Interviewer: The binder covers a surface of strands, helices and loops on translation initiation factor IF-3 from Actinomycetota.

The target sequence is: MPEVRLVGPNGEQVGIVRVEDALRLAEEADLDLVEVAPDARPPVAKLMDFGKFKYESAMKARDARRNQANTVLKEIRFRLKIDPHDYGTKKGHVERFLTAGDKVKVMIMFRGREQSRPEMGMRLLQRLADDVAELGHVESTPRLDGRNMTMVIAPHRKKAEARDDARREKERRRVEEGDSADEAPQTSAPTS

The starting design, a 63-residue minibinder, is: GDDDDDDPDSIIVYVDFGGRIYRYSIRPLPNNRIFVRGLTKSDEEELIEAFAAYLEEVKEEAQ

Predicted starting complex, target first:
């Protein structure tokens, strides 16, 4: 997908550009790049400030509350030869997703001769499962799926429970900030 | 094609929005920006609404 039809933040038709150029324009404008019509030819992408768009959409969608999104699965990809730093980064993602109550599909992407040694992928997946065992459990054991090996880890806490925990944590933090932040010493004490 | 240029640094997100499952590929960019590609066939407005609702969920979790 080397090119996109780029649309500016106000609907301006910028034209067909290379994805690399669209990304540069997004960086220069401090905007996000969102592929809004992936099936178009070329795909259509729009520059937008997604935080601002979200606010405006939320105001319009007040009558459509049943259209709330629920994340149900995250897919994280590994190369078999992953260094310790990258492993830690990806494990961190898995931990966050499990804490949020999402299932995580973990995929080992084999290359070339690696396909002939599936046991190495099994070891990597088992290590990850052990490393996150406090947060989730293996729902689907590692299996080969074409040129990939996949495992699914399910969170210990359901999505609804994870949201309830997060809400209680936010409320606790808000109370602590209220208690510690002040009591703004709002005094109406008279001064001369 | 088939499996194509799957970037190992992209995260694939499956979002249930309005009873449909939408798939997104999210690649982080500098300055806390993102490059998002919709992987599910849908019209432009539907895809945008689904992703906006997803971002609201994600930001609430992070903040």

How are variants judged?

Designer: Each is compared with the baseline, the best design so far. Every structure and every shift in binding is computed, not measured. The starting design has no reliable bound pose.

Interviewer: What does G38A+E56I do?

Designer: It is predicted to be advantageous and becomes the baseline. A defined pose appears, with A38 in binder strand 3 grazing target E35 and P38, and I56 in the binder's helix resting on target A58. Isoleucine plausibly suits that nonpolar neighbour better than glutamate, but neither change is isolated.

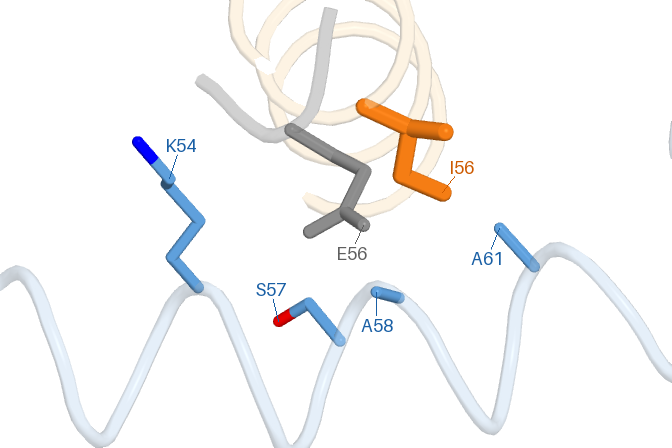
E56I, with the old side chain gray, the new one orange, and target K54, S57, A58 and A61 blue. In every panel, a dashed line is a polar contact in that particular model; the discussion ignores those that don't recur across predictions.

Interviewer: And I12Y+A52W?

Designer: That pair is predicted to be damaging. Binder I12, in strand 1, pairs its backbone with target E75 and lies against E75 and R77, while helical A52 just brushes target S57. The variant has no dependable pose, perhaps because the large rings do not fit.

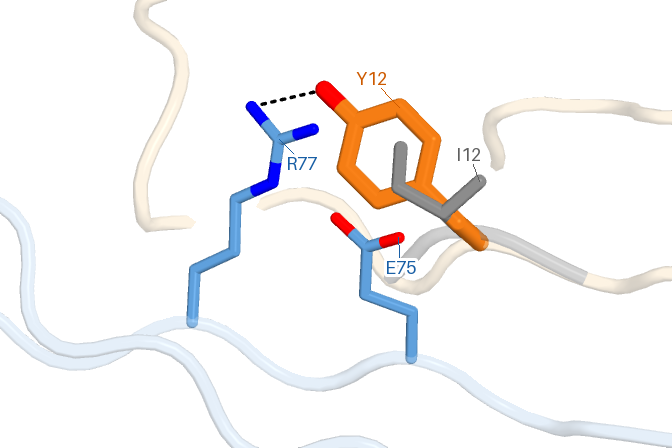
I12Y beside target E75 and R77.

Interviewer: How does F17W fare?

Designer: It is predicted to be tolerated, without gain, so F17 stays. In strand 1, tryptophan keeps the contact with target A69, reaches target N67 and hydrogen-bonds to its backbone. The extra contacts bring no evident benefit.

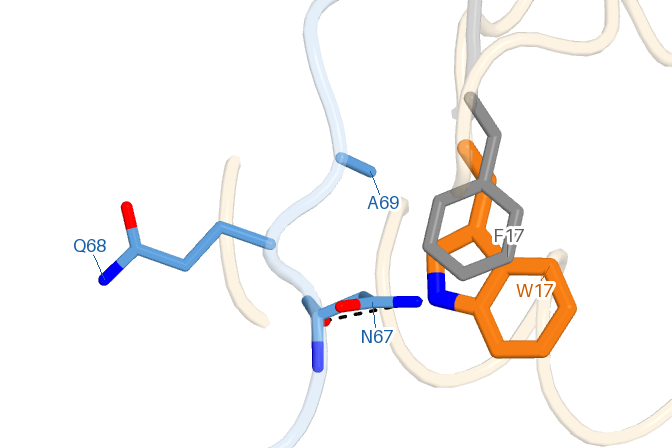
F17W beside target N67, Q68 and A69.

Interviewer: What about reversing a charge with E60K?

Designer: The prediction is neutral, and the baseline stands. This helix position loses its salt bridge to target R62 and finds no lasting replacement, suggesting that the bridge contributes little.

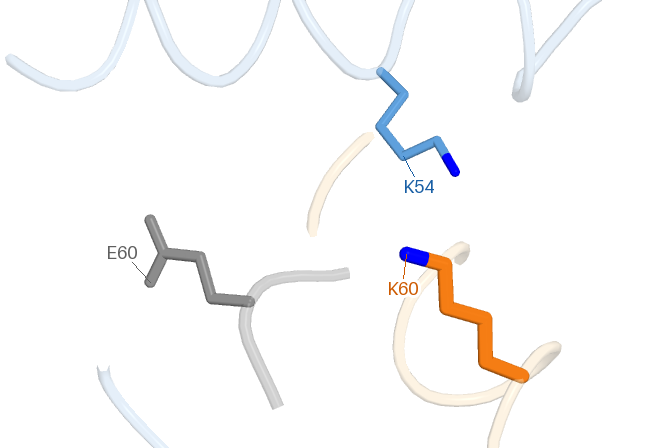
E60K near target K54, with the old binder laid onto the new pose.

Interviewer: And L47F+L55T?

Designer: These helix changes are predicted to be tolerated, but are not kept. Binder F47 reaches target V36, where leucine had no stable contact, and T55 touches target F50 as L55 did. Either both sites are permissive or the effects cancel.

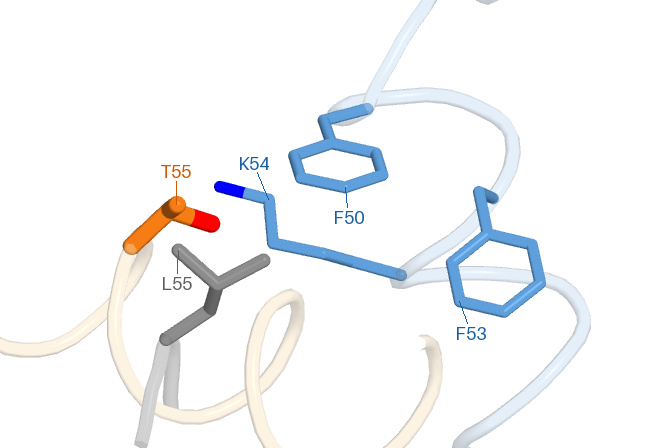
L55T beside target F50, F53 and K54.

Interviewer: What happens with K59E?

Designer: It is predicted to be advantageous and is carried forward. The helical lysine had no steady partner, whereas glutamate forms a salt bridge with target K54, so matching that positive charge probably helps. Binder E44 also gains a bridge to target K46, and binder L47 meets target V36.

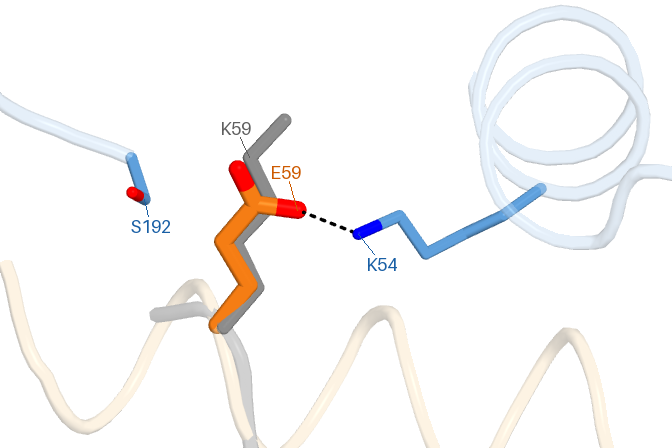
K59E with target K54 and S192.

Interviewer: How about Y14H+I48L?

Designer: The pair is predicted to be damaging. In strand 1, H14 preserves backbone pairing with target V72 and L73 and a hydrogen bond to E75. Helical L48 keeps target F53 but trades V36 and M48 for F50. Elsewhere, binder R37 loses its salt bridge to target E35, while binder R23 gains one to target E75. These mixed shifts offer no clear cause.

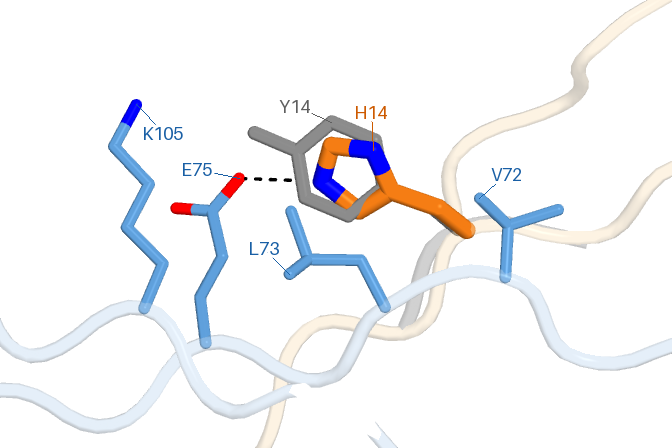
Y14H beside target V72, L73, E75 and K105.

Interviewer: And F51H+A52G?

Designer: Severely damaging, by prediction. In the baseline helix, F51 sits against target F50 and A52 against target F53, but the variant has no reliable pose. Histidine is more polar, and glycine removes a methyl group and loosens helices, so either could undermine this aromatic patch.

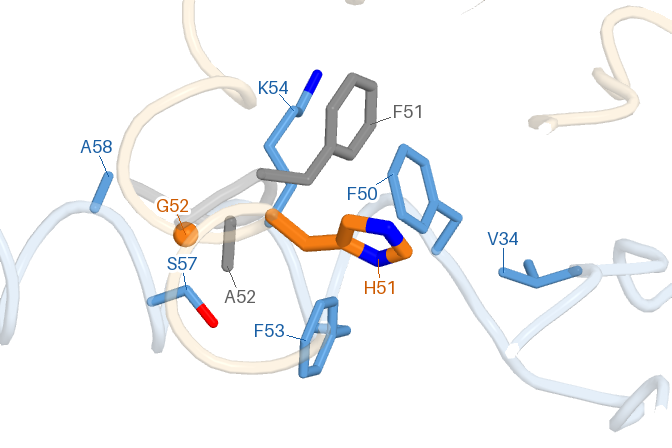
F51H+A52G among target V34, F50, F53, K54, S57 and A58.

Interviewer: What does I12H+V15N do?

Designer: It is predicted to be very damaging. Binder I12 lay against target E75 and R77, and binder V15 against target A69; now the placement is uncertain. Losing two beta-branched hydrophobic residues may destabilize strand 1.

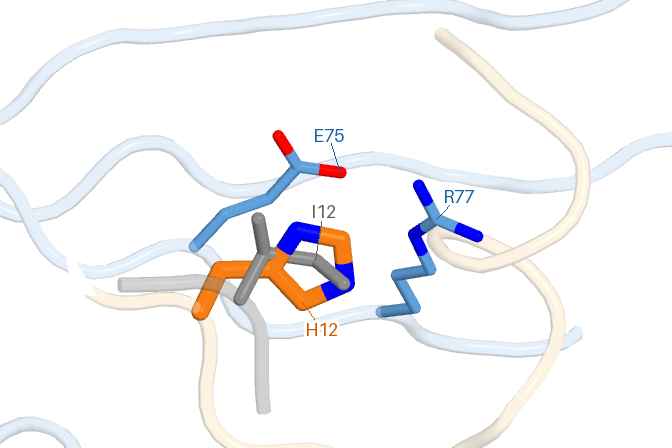
I12H near target E75 and R77, with the variant laid onto the earlier design's pose.

Interviewer: And I11V+L29Q?

Designer: This too is predicted to be strongly damaging, with no settled pose. I11 in binder strand 1 touched target I76 and F97, and L29 in strand 2 covered target L23. Trimming one hydrophobic contact or making the other polar could be responsible.

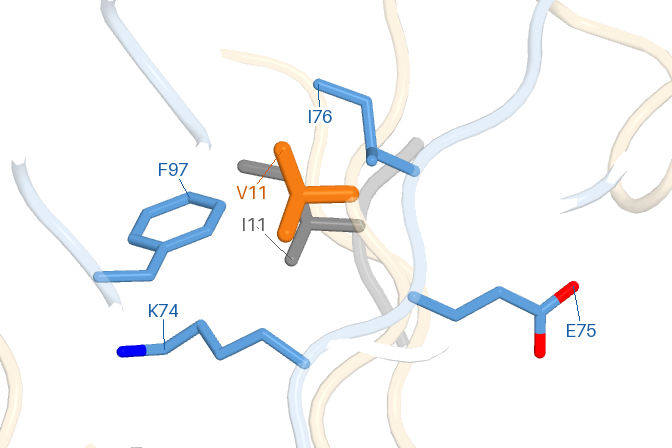
I11V beside target K74, E75, I76 and F97.

Interviewer: What about D16Y+E60Q?

Designer: The variant is predicted to be damaging. Position 16 in strand 1 keeps its backbone hydrogen bond to target N70, and helix position 60 has no persistent contact before or after. The contacts leave this unexplained.

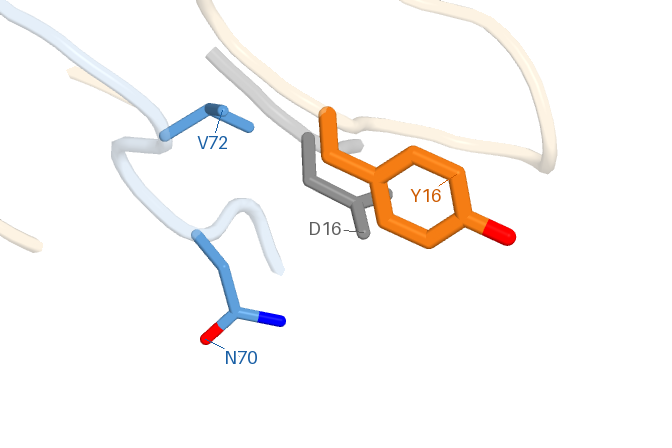
D16Y beside target N70 and V72.

Interviewer: How does G18R+I34Y fare?

Designer: It is predicted to be highly advantageous and becomes the baseline. The loop glycine only grazed target Q68, whereas arginine hydrogen-bonds to target N67, despite the nearby positive K60 and R66. In strand 3, Y34 keeps the backbone bonds to target D32 and L33 but loses isoleucine's packing against D32. Binder E49 gains a salt bridge to target K60, and binder A53 a backbone hydrogen bond to target S57. The helix may be seated better, though neither change alone can take the credit.

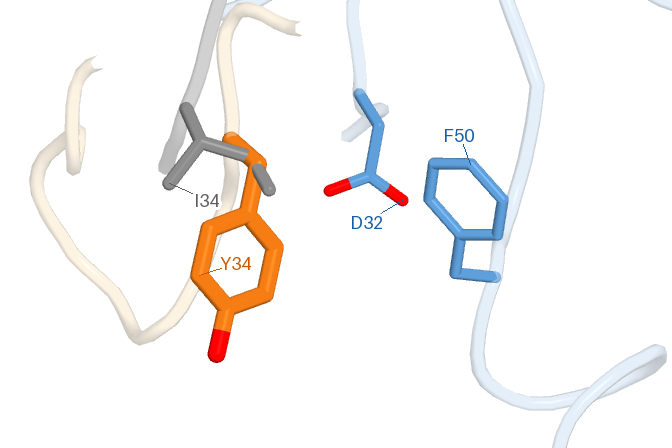
I34Y beside target D32 and F50.

Interviewer: And Y34F?

Designer: It is predicted to be tolerated, with no advantage, so Y34 remains. Phenylalanine retains both backbone bonds and adds packing against target D32 and F50. The hydroxyl appears dispensable.

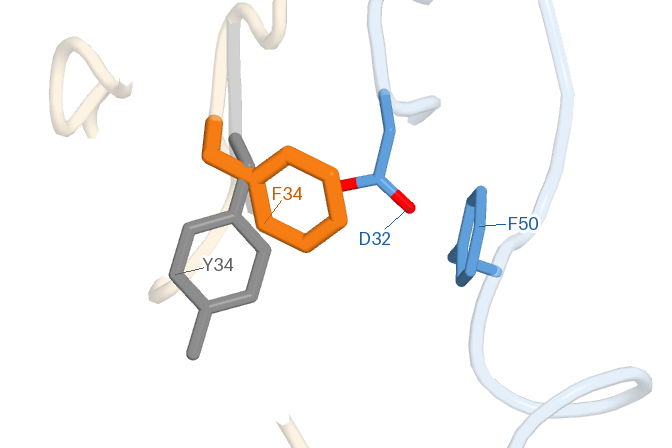
Y34F beside target D32 and F50.

Interviewer: What happens with I11V+L47I?

Designer: The predicted effect is neutral, and neither is kept. Binder V11 holds target F97 and adds I76 and H93, while binder I47 still meets target V36. That points to L29Q as the earlier problem, although the baseline and accompanying change differ.

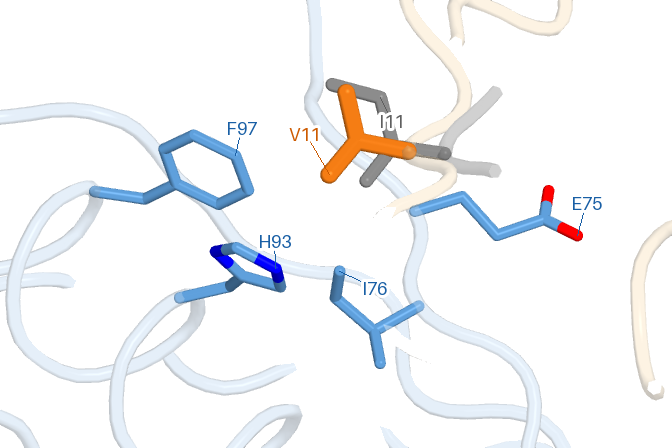
I11V beside target E75, I76, H93 and F97.

Interviewer: And R37E?

Designer: This single change is predicted to be severely damaging. The arginine in strand 3 lay against target E35. Glutamate lies there too, bringing two negative charges together, so repulsion is the likely cause.

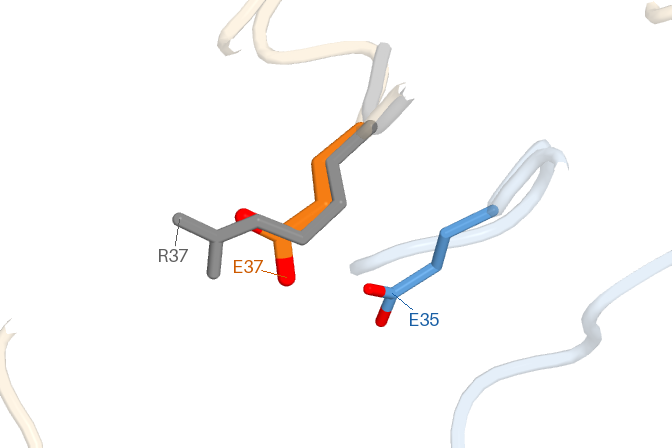
R37E beside target E35.

Interviewer: What about E49N?

Designer: It is predicted to be very damaging. The helical glutamate formed a salt bridge with target K60, whereas the shorter, uncharged asparagine merely brushes target F53. Binder A53 also loses its bond to target S57. Unlike the earlier bridge from binder E60, this one seems important.

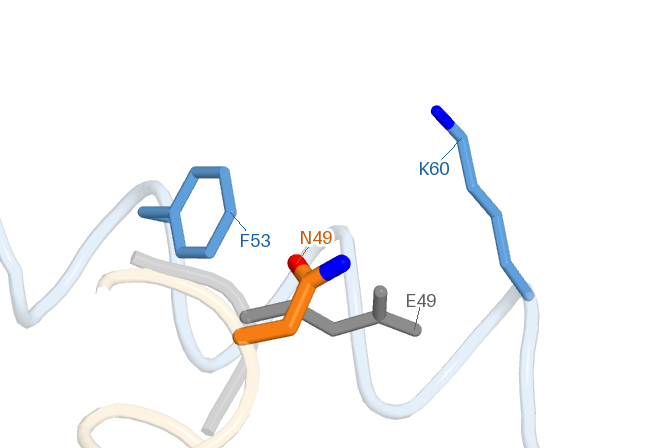
E49N beside target F53 and K60.

Interviewer: How does R18E+K41P do?

Designer: These loop changes are predicted to be strongly damaging. Binder E18 gains a salt bridge to target R66 but gives up the hydrogen bond to N67. Proline removes binder K41's bridge to target D39 and restricts the backbone. Either loss might outweigh the better charge match.

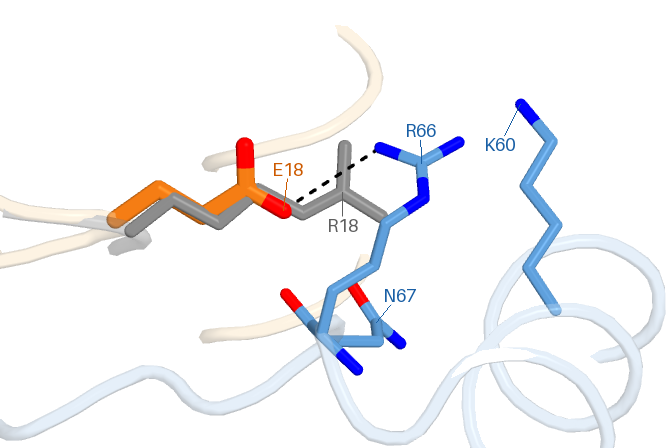
R18E beside target K60, R66 and N67.

Interviewer: And R33V+F35M?

Designer: Heavily damaging, the prediction says. In binder strand 3, R33 formed salt bridges with target D30, D32 and D49, and F35 nestled against target V19, L23, L33 and E35. No trustworthy pose remains, probably because valine cannot satisfy the acidic cluster, methionine replaces the ring poorly, or both.

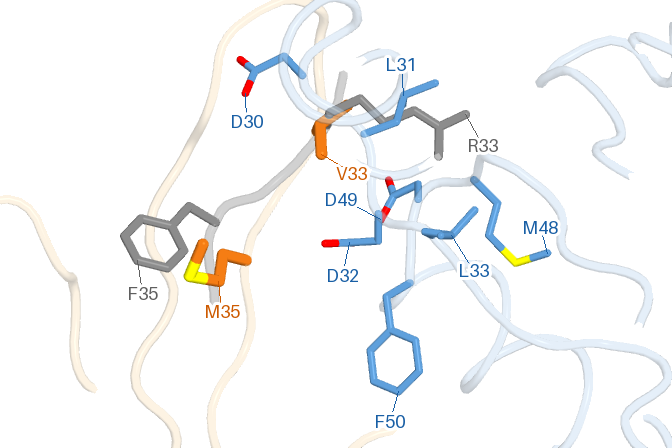
R33V+F35M among target D30, L31, D32, L33, M48, D49 and F50.

Interviewer: Which design is best overall?

Designer: The one carrying G18R+I34Y+G38A+E56I+K59E, which has a confidently modelled interface and is predicted to bind far better than the start.

Its sequence is: GDDDDDDPDSIIVYVDFRGRIYRYSIRPLPNNRYFVRALTKSDEEELIEAFAAYLIEVEEEAQ

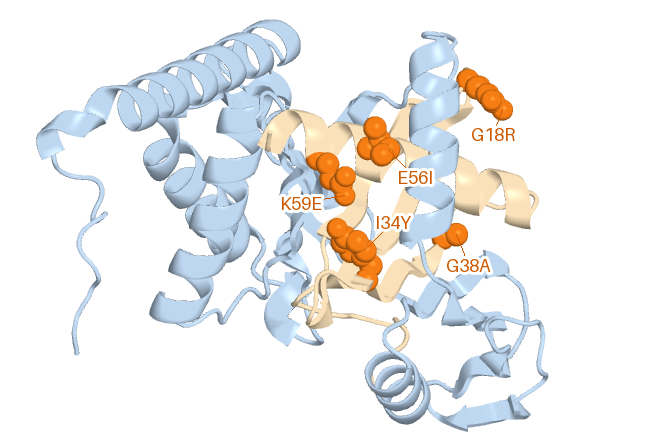
The final complex, with the target pale blue, the binder pale orange, and side chains that differ from the start as orange spheres.

Interviewer: What does this target want from a binder?

Designer: The predictions favor two backbone-paired strands and a helix. Binder positions 12, 14 and 16 pair with the target stretch from N70 to E75, and positions 34, 36 and 38 with target L33 and E35.

They favor nonpolar side chains over the target's hydrophobic patches: binder L29 and F35 on target L23, binder I48, F51 and A52 around target F50 and F53, and binder I56 on target A58. Charges are best matched locally, with binder R33 at the acidic cluster, R37 beside target E35, and glutamates at binder 49 and 59 facing target K60 and K54. Arginine at binder 18 is favored together with an aromatic residue at 34.

The clearest things to avoid are an acid at binder 37 and losing the acid at 49. Paired changes also argue, less directly, against replacing binder I12 or A52, or putting polar residues at binder 15, 29 or 51.